# Fitting a minibinder to a HAD-family sugar phosphatase

The surface covered by this binder ran along the target's first beta strand and spread over the helices and loops on either side. The target was a sugar phosphatase of the HAD superfamily from Erysipelotrichaceae, possibly a single domain of it. The 93-residue binder paired one of its own strands with that first strand and flanked it with helices.

Target sequence: MKTVVLDLDGTMYRGSQIIQSAKEFIDYCLENKIPFIFLTNNAMRTRAQNVKHMLDMGYSGISSEQFFNSAMAACAYAKKQYSIKRAVYLGKDGLKEAMELSSIEYDPKHPQAVFVGLNKEATYQEYSQYLAYLLKGAKLIGTNKDRILASPKGFEISLN

Starting binder: SKSKKRVFPFSYDDGDVELVIIQFVDENFDYSDLFEDFDEDLSDEEIAEARKRRENRQYSPATLNALADYARENNFQIDGEEFDKFFENFENR

Structure prediction before any mutation:
Amino acid sequence: MKTVVLDLDGTMYRGSQIIQSAKEFIDYCLENKIPFIFLTNNAMRTRAQNVKHMLDMGYSGISSEQFFNSAMAACAYAKKQYSIKRAVYLGKDGLKEAMELSSIEYDPKHPQAVFVGLNKEATYQEYSQYLAYLLKGAKLIGTNKDRILASPKGFEISLN
Amino acid sequence: SKSKKRVFPFSYDDGDVELVIIQFVDENFDYSDLFEDFDEDLSDEEIAEARKRRENRQYSPATLNALADYARENNFQIDGEEFDKFFENFENR
Repeated sequence: MKTVVLDLDGTMYRGSQIIQSAKEFIDYCLENKIPFIFLTNNAMRTRAQNVKHMLDMGYSGISSEQFFNSAMAACAYAKKQYSIKRAVYLGKDGLKEAMELSSIEYDPKHPQAVFVGLNKEATYQEYSQYLAYLLKGAKLIGTNKDRILASPKGFEISLN
Repeated sequence: SKSKKRVFPFSYDDGDVELVIIQFVDENFDYSDLFEDFDEDLSDEEIAEARKRRENRQYSPATLNALADYARENNFQIDGEEFDKFFENFENR
């Protein structure tokens, strides 16, 4: 059995411009009723936001279940390997959605894990609070590979 | 003779599911950073730069294994012979 996987950013579109060969391939898949999944390391958007973004560019036949990101992978891994059921996160809406899709409850009182994704707007207070969770034994789980080492108010840490 | 490759497939196999990861070619976009096995037309410098960019965008085995599980659970699988026929027809368009 095989699965058609389309690498998202940089091969489907560039910024807000459609990549013509990607559109031709997707249209061919739709014509032939071939299922496909989009893969990305970026979990800033929810699946619905990704659908809207691609439809606005001129793609068609796109639905939210066709999107898979590294945050969904991290949450699934955390649940399967560490029985994580309660966590907090530092990231955007796509990371929150990934927790929900894995049935991991947001619990700021007794989190078992801290998921960390892209969030350039995080404050020093947010980073300090989540460090306190780690000092109490919560696992740190990164959701992408990007690292931004400095900002005026704190650091963004992306781990894979 | 006149066919241009429009896509470059790469396979990841977790033992149960083969993920065919497809990346697209556009004459106005440099896809060299996405290729593992490079076209013989690329220079050594182009290959080196493409490998550097690819290292920055790689998916971990943990991510790919989780994707394989997701594909099975949500019916994103196709028979291998059906896929081979579909993909050969696409490449010959």

Every structure and binding effect described here came from computation, not measurement. Each mutant was built from the best design so far, the baseline, and compared with it.

## F76->L

The binder's loop residue F76 lay against target P35, F36, I37, E65 and Q66, with a backbone hydrogen bond to T3. Leucine was predicted to weaken binding, and the baseline stood. L76 reached only P35 and I37, and binder D69 lost its salt bridge to target K80. The smaller side chain probably covered too little of this broad patch.

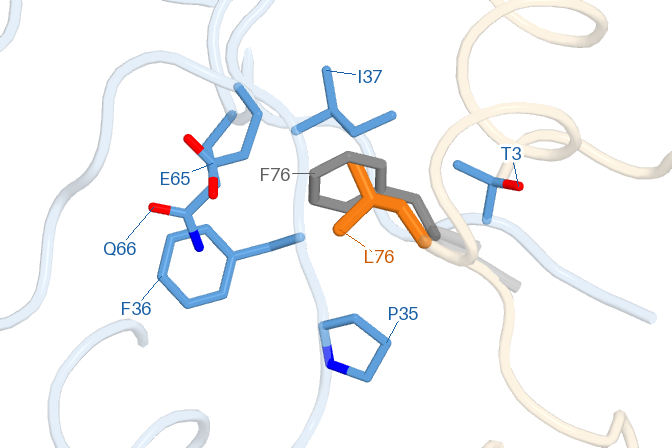
F76->L beside target T3, P35, F36, I37, E65 and Q66, with the old side chain gray, the new one orange and the target blue. Only one of the repeated predictions is pictured each time, with dashes for its possible hydrogen bonds; the text counts only contacts that most of the models share.

## D79->E

D79, in the same binder loop, grazed target M1. Computed binding held level, so the replacement was dropped. The longer glutamate rested on M1, while binder I78 traded side-chain contact with target K2 for P35, apparently an even exchange.

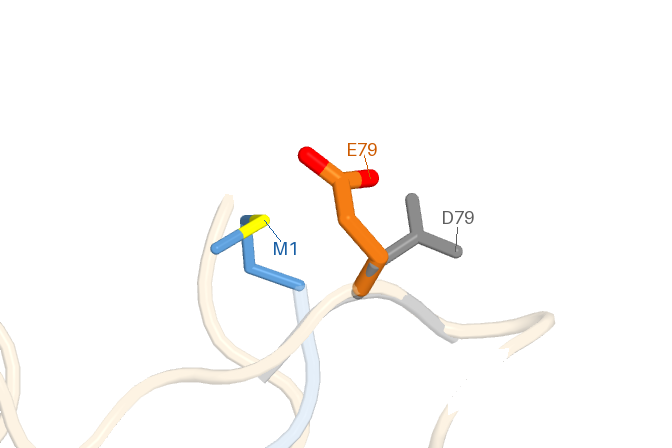
D79->E next to target M1.

## V17->L

V17, on the binder's pairing strand, only brushed target M1 and T3. Leucine brought a predicted gain and became part of the baseline. It packed against M1 and K2, binder D16 added a backbone hydrogen bond to M1, and binder T63 met target S70. Leucine's extra reach likely helped secure the end of the strand pair.

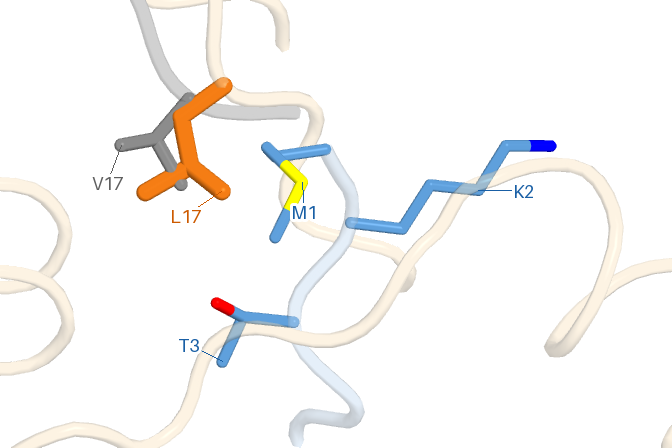
V17->L with target M1, K2 and T3.

## Y59->H + T63->S + L67->F

The binder's loop residue Y59 hydrogen-bonded to target D7, D9 and the L39 backbone, and lay against D7, L39, T40 and N41. In the binder's second helix, T63 touched target S70 and A73, while L67 nestled among V5, I37, L39 and F68.

Computed binding fell steeply, and the mutant was discarded. It had no reliable modelled placement on the target. Histidine may have been too short or phenylalanine too bulky, but the replacements could not be judged separately.

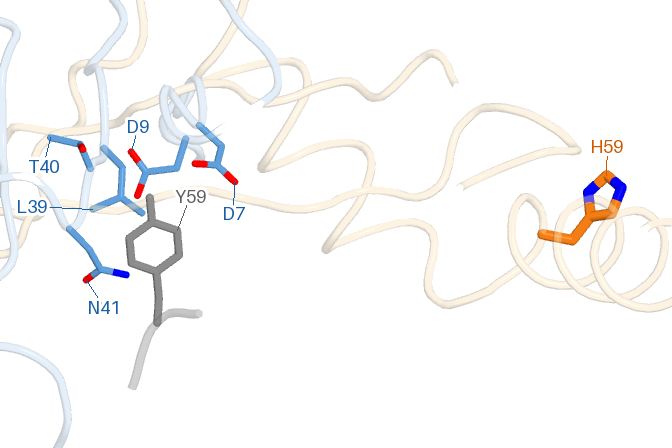
Y59->H overlaid on the baseline's pose, with target D7, D9, L39, T40 and N41.

## R54->K

R54, in the binder's first helix, had no lasting contact with the target. Lysine made no real difference to predicted binding and was not kept. It preserved the positive charge and likewise found no steady partner.

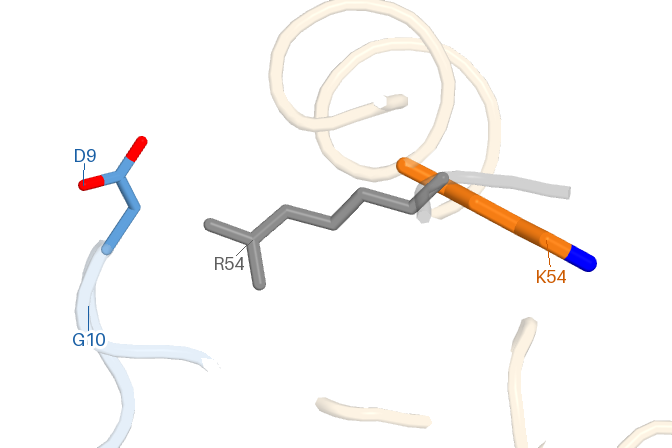
R54->K near target D9 and G10.

## E55->F + A66->F + F76->Y

E55, in the binder's first helix, held a negative charge close to the target's own negative D7. A66, in the second helix, touched target F68 and A73, and F76 covered P35, F36, I37 and Q66. Together, the replacements were predicted to strengthen binding, and all three entered the baseline.

F55 settled on target L39, F66 spread across A73, A76, Y77 and K80, and Y76 kept the phenylalanine's contacts. Binder R51 gained hydrogen bonds to target G10 and T11, although others disappeared, including the backbone bond from binder I22 to target D7. Relief of charge repulsion and wider nonpolar coverage were both plausible causes, but neither was tested alone.

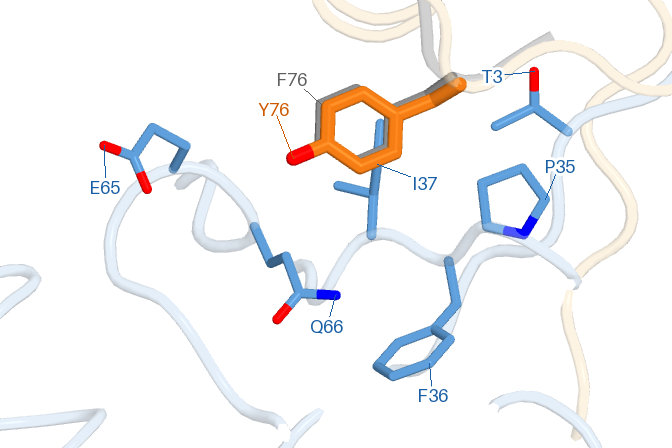
F76->Y with target T3, P35, F36, I37, E65 and Q66.

## F24->D

F24, on the binder's pairing strand, sat against target T11, S21, A22 and F25. With aspartate, computed binding went down, and the baseline was retained. D24 made only a backbone hydrogen bond to T11, and binder D26 and F29 let go of target I19 and R14. New hydrogen bonds to target D7 apparently could not offset putting a small, charged group into a largely nonpolar recess.

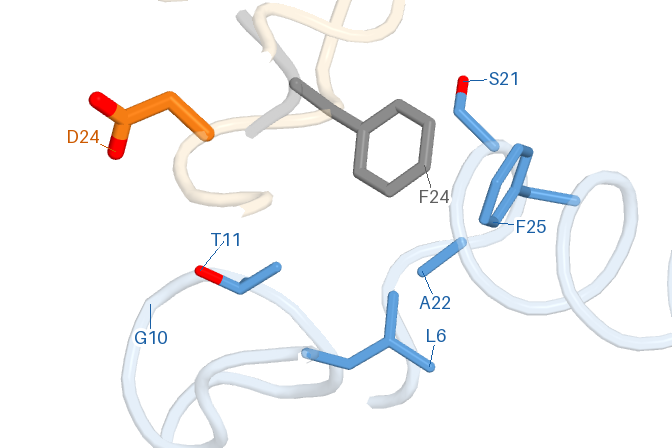
F24->D among target L6, G10, T11, S21, A22 and F25.

## S60->R

The binder's loop residue S60 touched target D146. Predicted binding was essentially unchanged with arginine, which was set aside. R60 leaned on target K145 and formed no salt bridge with D146, which may explain why the added charge brought nothing.

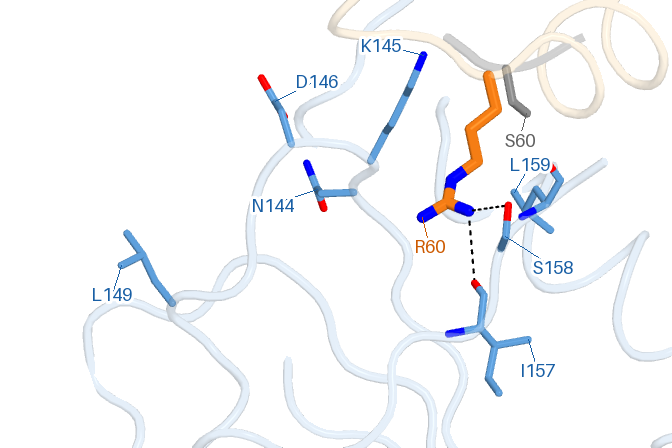
S60->R near target N144, K145, D146, L149, I157, S158 and L159.

## D39->N + Q77->I + E91->L

The binder's loop residue Q77 rested on target M1, while D39 in another loop and E91 in the third helix had no stable target partners. The mutant matched the baseline in computed binding and was not adopted. I77 still touched M1, the other two remained unengaged, and a new hydrogen bond from binder S60 to the backbone of target L159 had little apparent effect.

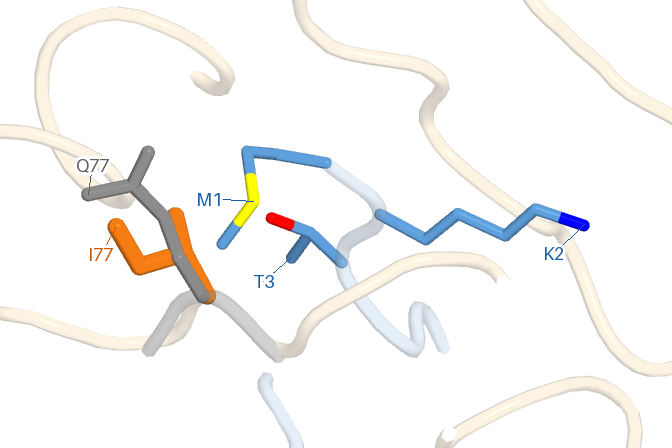
Q77->I beside target M1, K2 and T3.

## Y59->T + L64->Q + I78->V

Binder Y59 hydrogen-bonded to target D7 and the N41 backbone while lying across L39, T40 and N41. L64, in the second helix, skimmed target L39, and loop residue I78 touched K2 and I34. The result was a predicted loss, leaving the baseline in place.

T59 scarcely reached L39, Q64 had no steady contact, and V78 held K2 but not I34. Binder F66 also slipped off target Y77 and K80. Losing the tyrosine's interactions was a likely contributor, though the other replacements may have shared the cost.

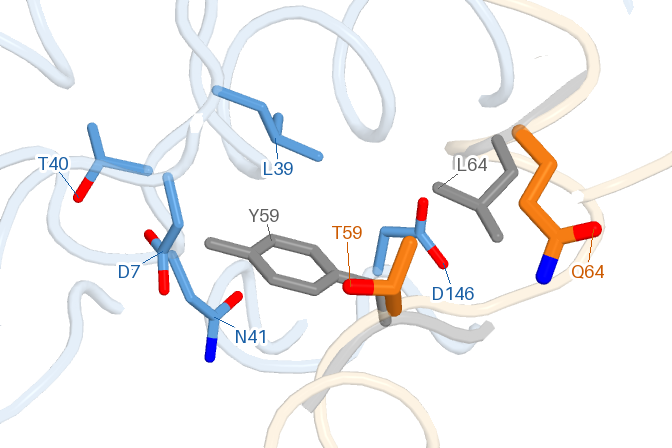
Y59->T and L64->Q with target D7, L39, T40, N41 and D146.

## N89->V

N89, in the binder's third helix, lightly touched target Y28. Valine left computed binding about where it was and was not carried forward. It did pack on Y28, but binder F86, F90 and R93 already contacted that residue, perhaps leaving little to gain.

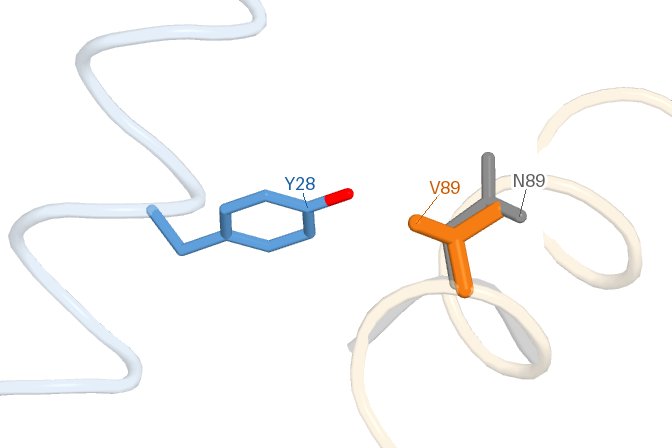
N89->V beside target Y28.

## F24->I

Binder F24 still occupied the recess formed by target T11, S21, A22 and F25. Isoleucine was predicted to bind about equally well, so the baseline kept phenylalanine. I24 retained T11, S21 and A22 but missed F25, while binder D26 picked up contact with target S21. Set beside the aspartate mutant, this suggested that nonpolar bulk mattered more here than an aromatic ring.

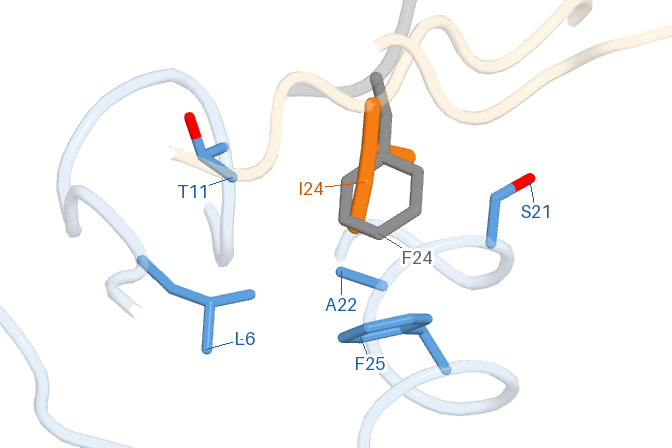
F24->I among target L6, T11, S21, A22 and F25.

## L17->P + Y59->A + D84->P

Binder L17 packed on target M1 and K2, Y59 linked target D7 with the L39 to N41 stretch, and D84 in the third helix formed a salt bridge with target K2. Computed binding declined, and the mutant was rejected.

A59 and P84 had no steady target contacts. P17 made a backbone hydrogen bond to K2, but binder D16 and E18 lost theirs to M1. Proline often distorts strands and helices, so either proline could have contributed, as could removing the tyrosine ring.

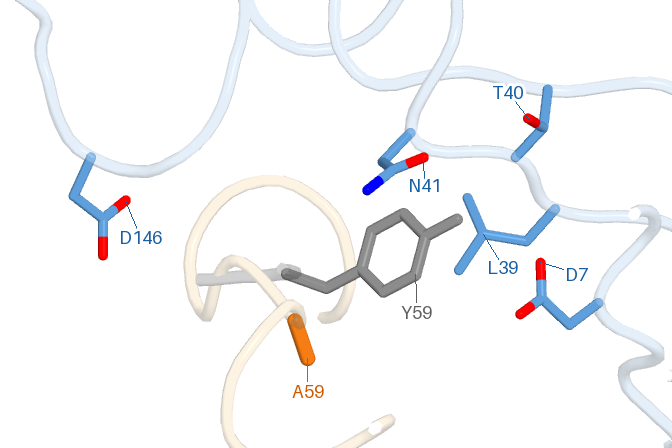
Y59->A with target D7, L39, T40, N41 and D146.

## L17->I + N28->L + F29->I

Binder L17 lay against target M1 and K2. In the loop beyond the pairing strand, N28 had no regular partner, and F29 rested on target G10 and R14. The combination was predicted to weaken binding sharply and was not kept.

I17 hardly met M1, resembling the original valine, and neither L28 nor I29 held the target. Binder R51 lost its hydrogen bonds to target G10 and T11, and F55 left target L39. Removing the F29 ring may have unsettled this region, but no replacement was isolated.

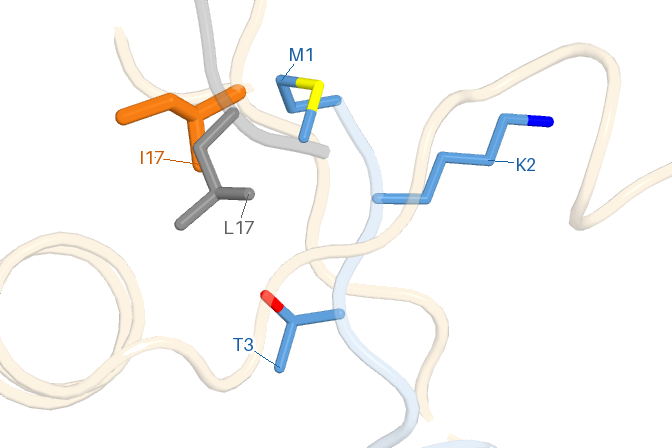
L17->I with target M1, K2 and T3.

## R51->Y

R51, in the binder's first helix, hydrogen-bonded to target T11 and the G10 backbone. Tyrosine produced neither a predicted gain nor a loss and was not adopted. Y51 kept the G10 bond and packed there, while binder Q23 took over bonding to T11, suggesting that the positive charge was dispensable.

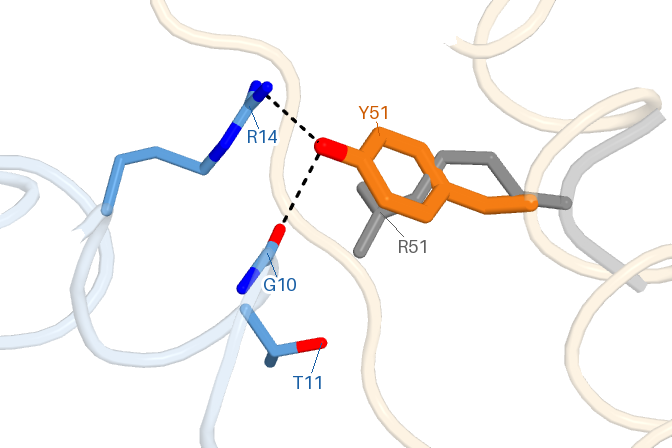
R51->Y near target G10, T11 and R14.

## What the predictions favored

The best design carried V17->L + E55->F + A66->F + F76->Y. It was predicted to bind more strongly than the start, with a confidently modelled interface.

Final binder: SKSKKRVFPFSYDDGDLELVIIQFVDENFDYSDLFEDFDEDLSDEEIAEARKRRFNRQYSPATLNFLADYARENNYQIDGEEFDKFFENFENR

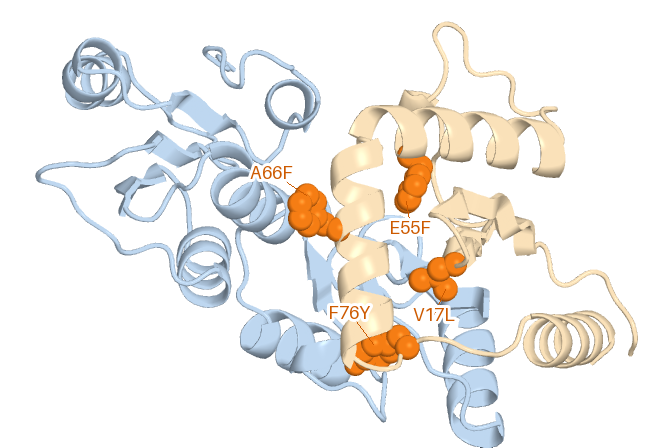
The final complex, with the target pale blue, the binder pale orange and the side chains that differ from the start as orange spheres.

The modelled interface rested on binder E18, V20 and I22 pairing with the backbone of target M1, T3 and V5. Binder L67 covered target V5, I37, L39 and F68, while F86, F87 and F90 gathered around target F25. These aromatics were never varied.

The predictions favored leucine at binder position 17 against target M1 and K2, a sizeable nonpolar residue at 24, and an aromatic ring at 76 over target P35 to I37. They also favored phenylalanines at 55 and 66, though only as part of a group. Keeping binder Y59 beside target D7 and F29 beside target R14 looked prudent, since every mutant replacing either lost predicted binding, always with other replacements present.

The clearest choices to avoid were aspartate at 24 and leucine at 76. Less certainly, the predictions argued against an acidic side chain facing target D7, extra bulk at 67, and prolines in the pairing strand or third helix. The replacements tried at binder positions 51, 54, 60, 77, 79 and 89 left computed binding largely unmoved.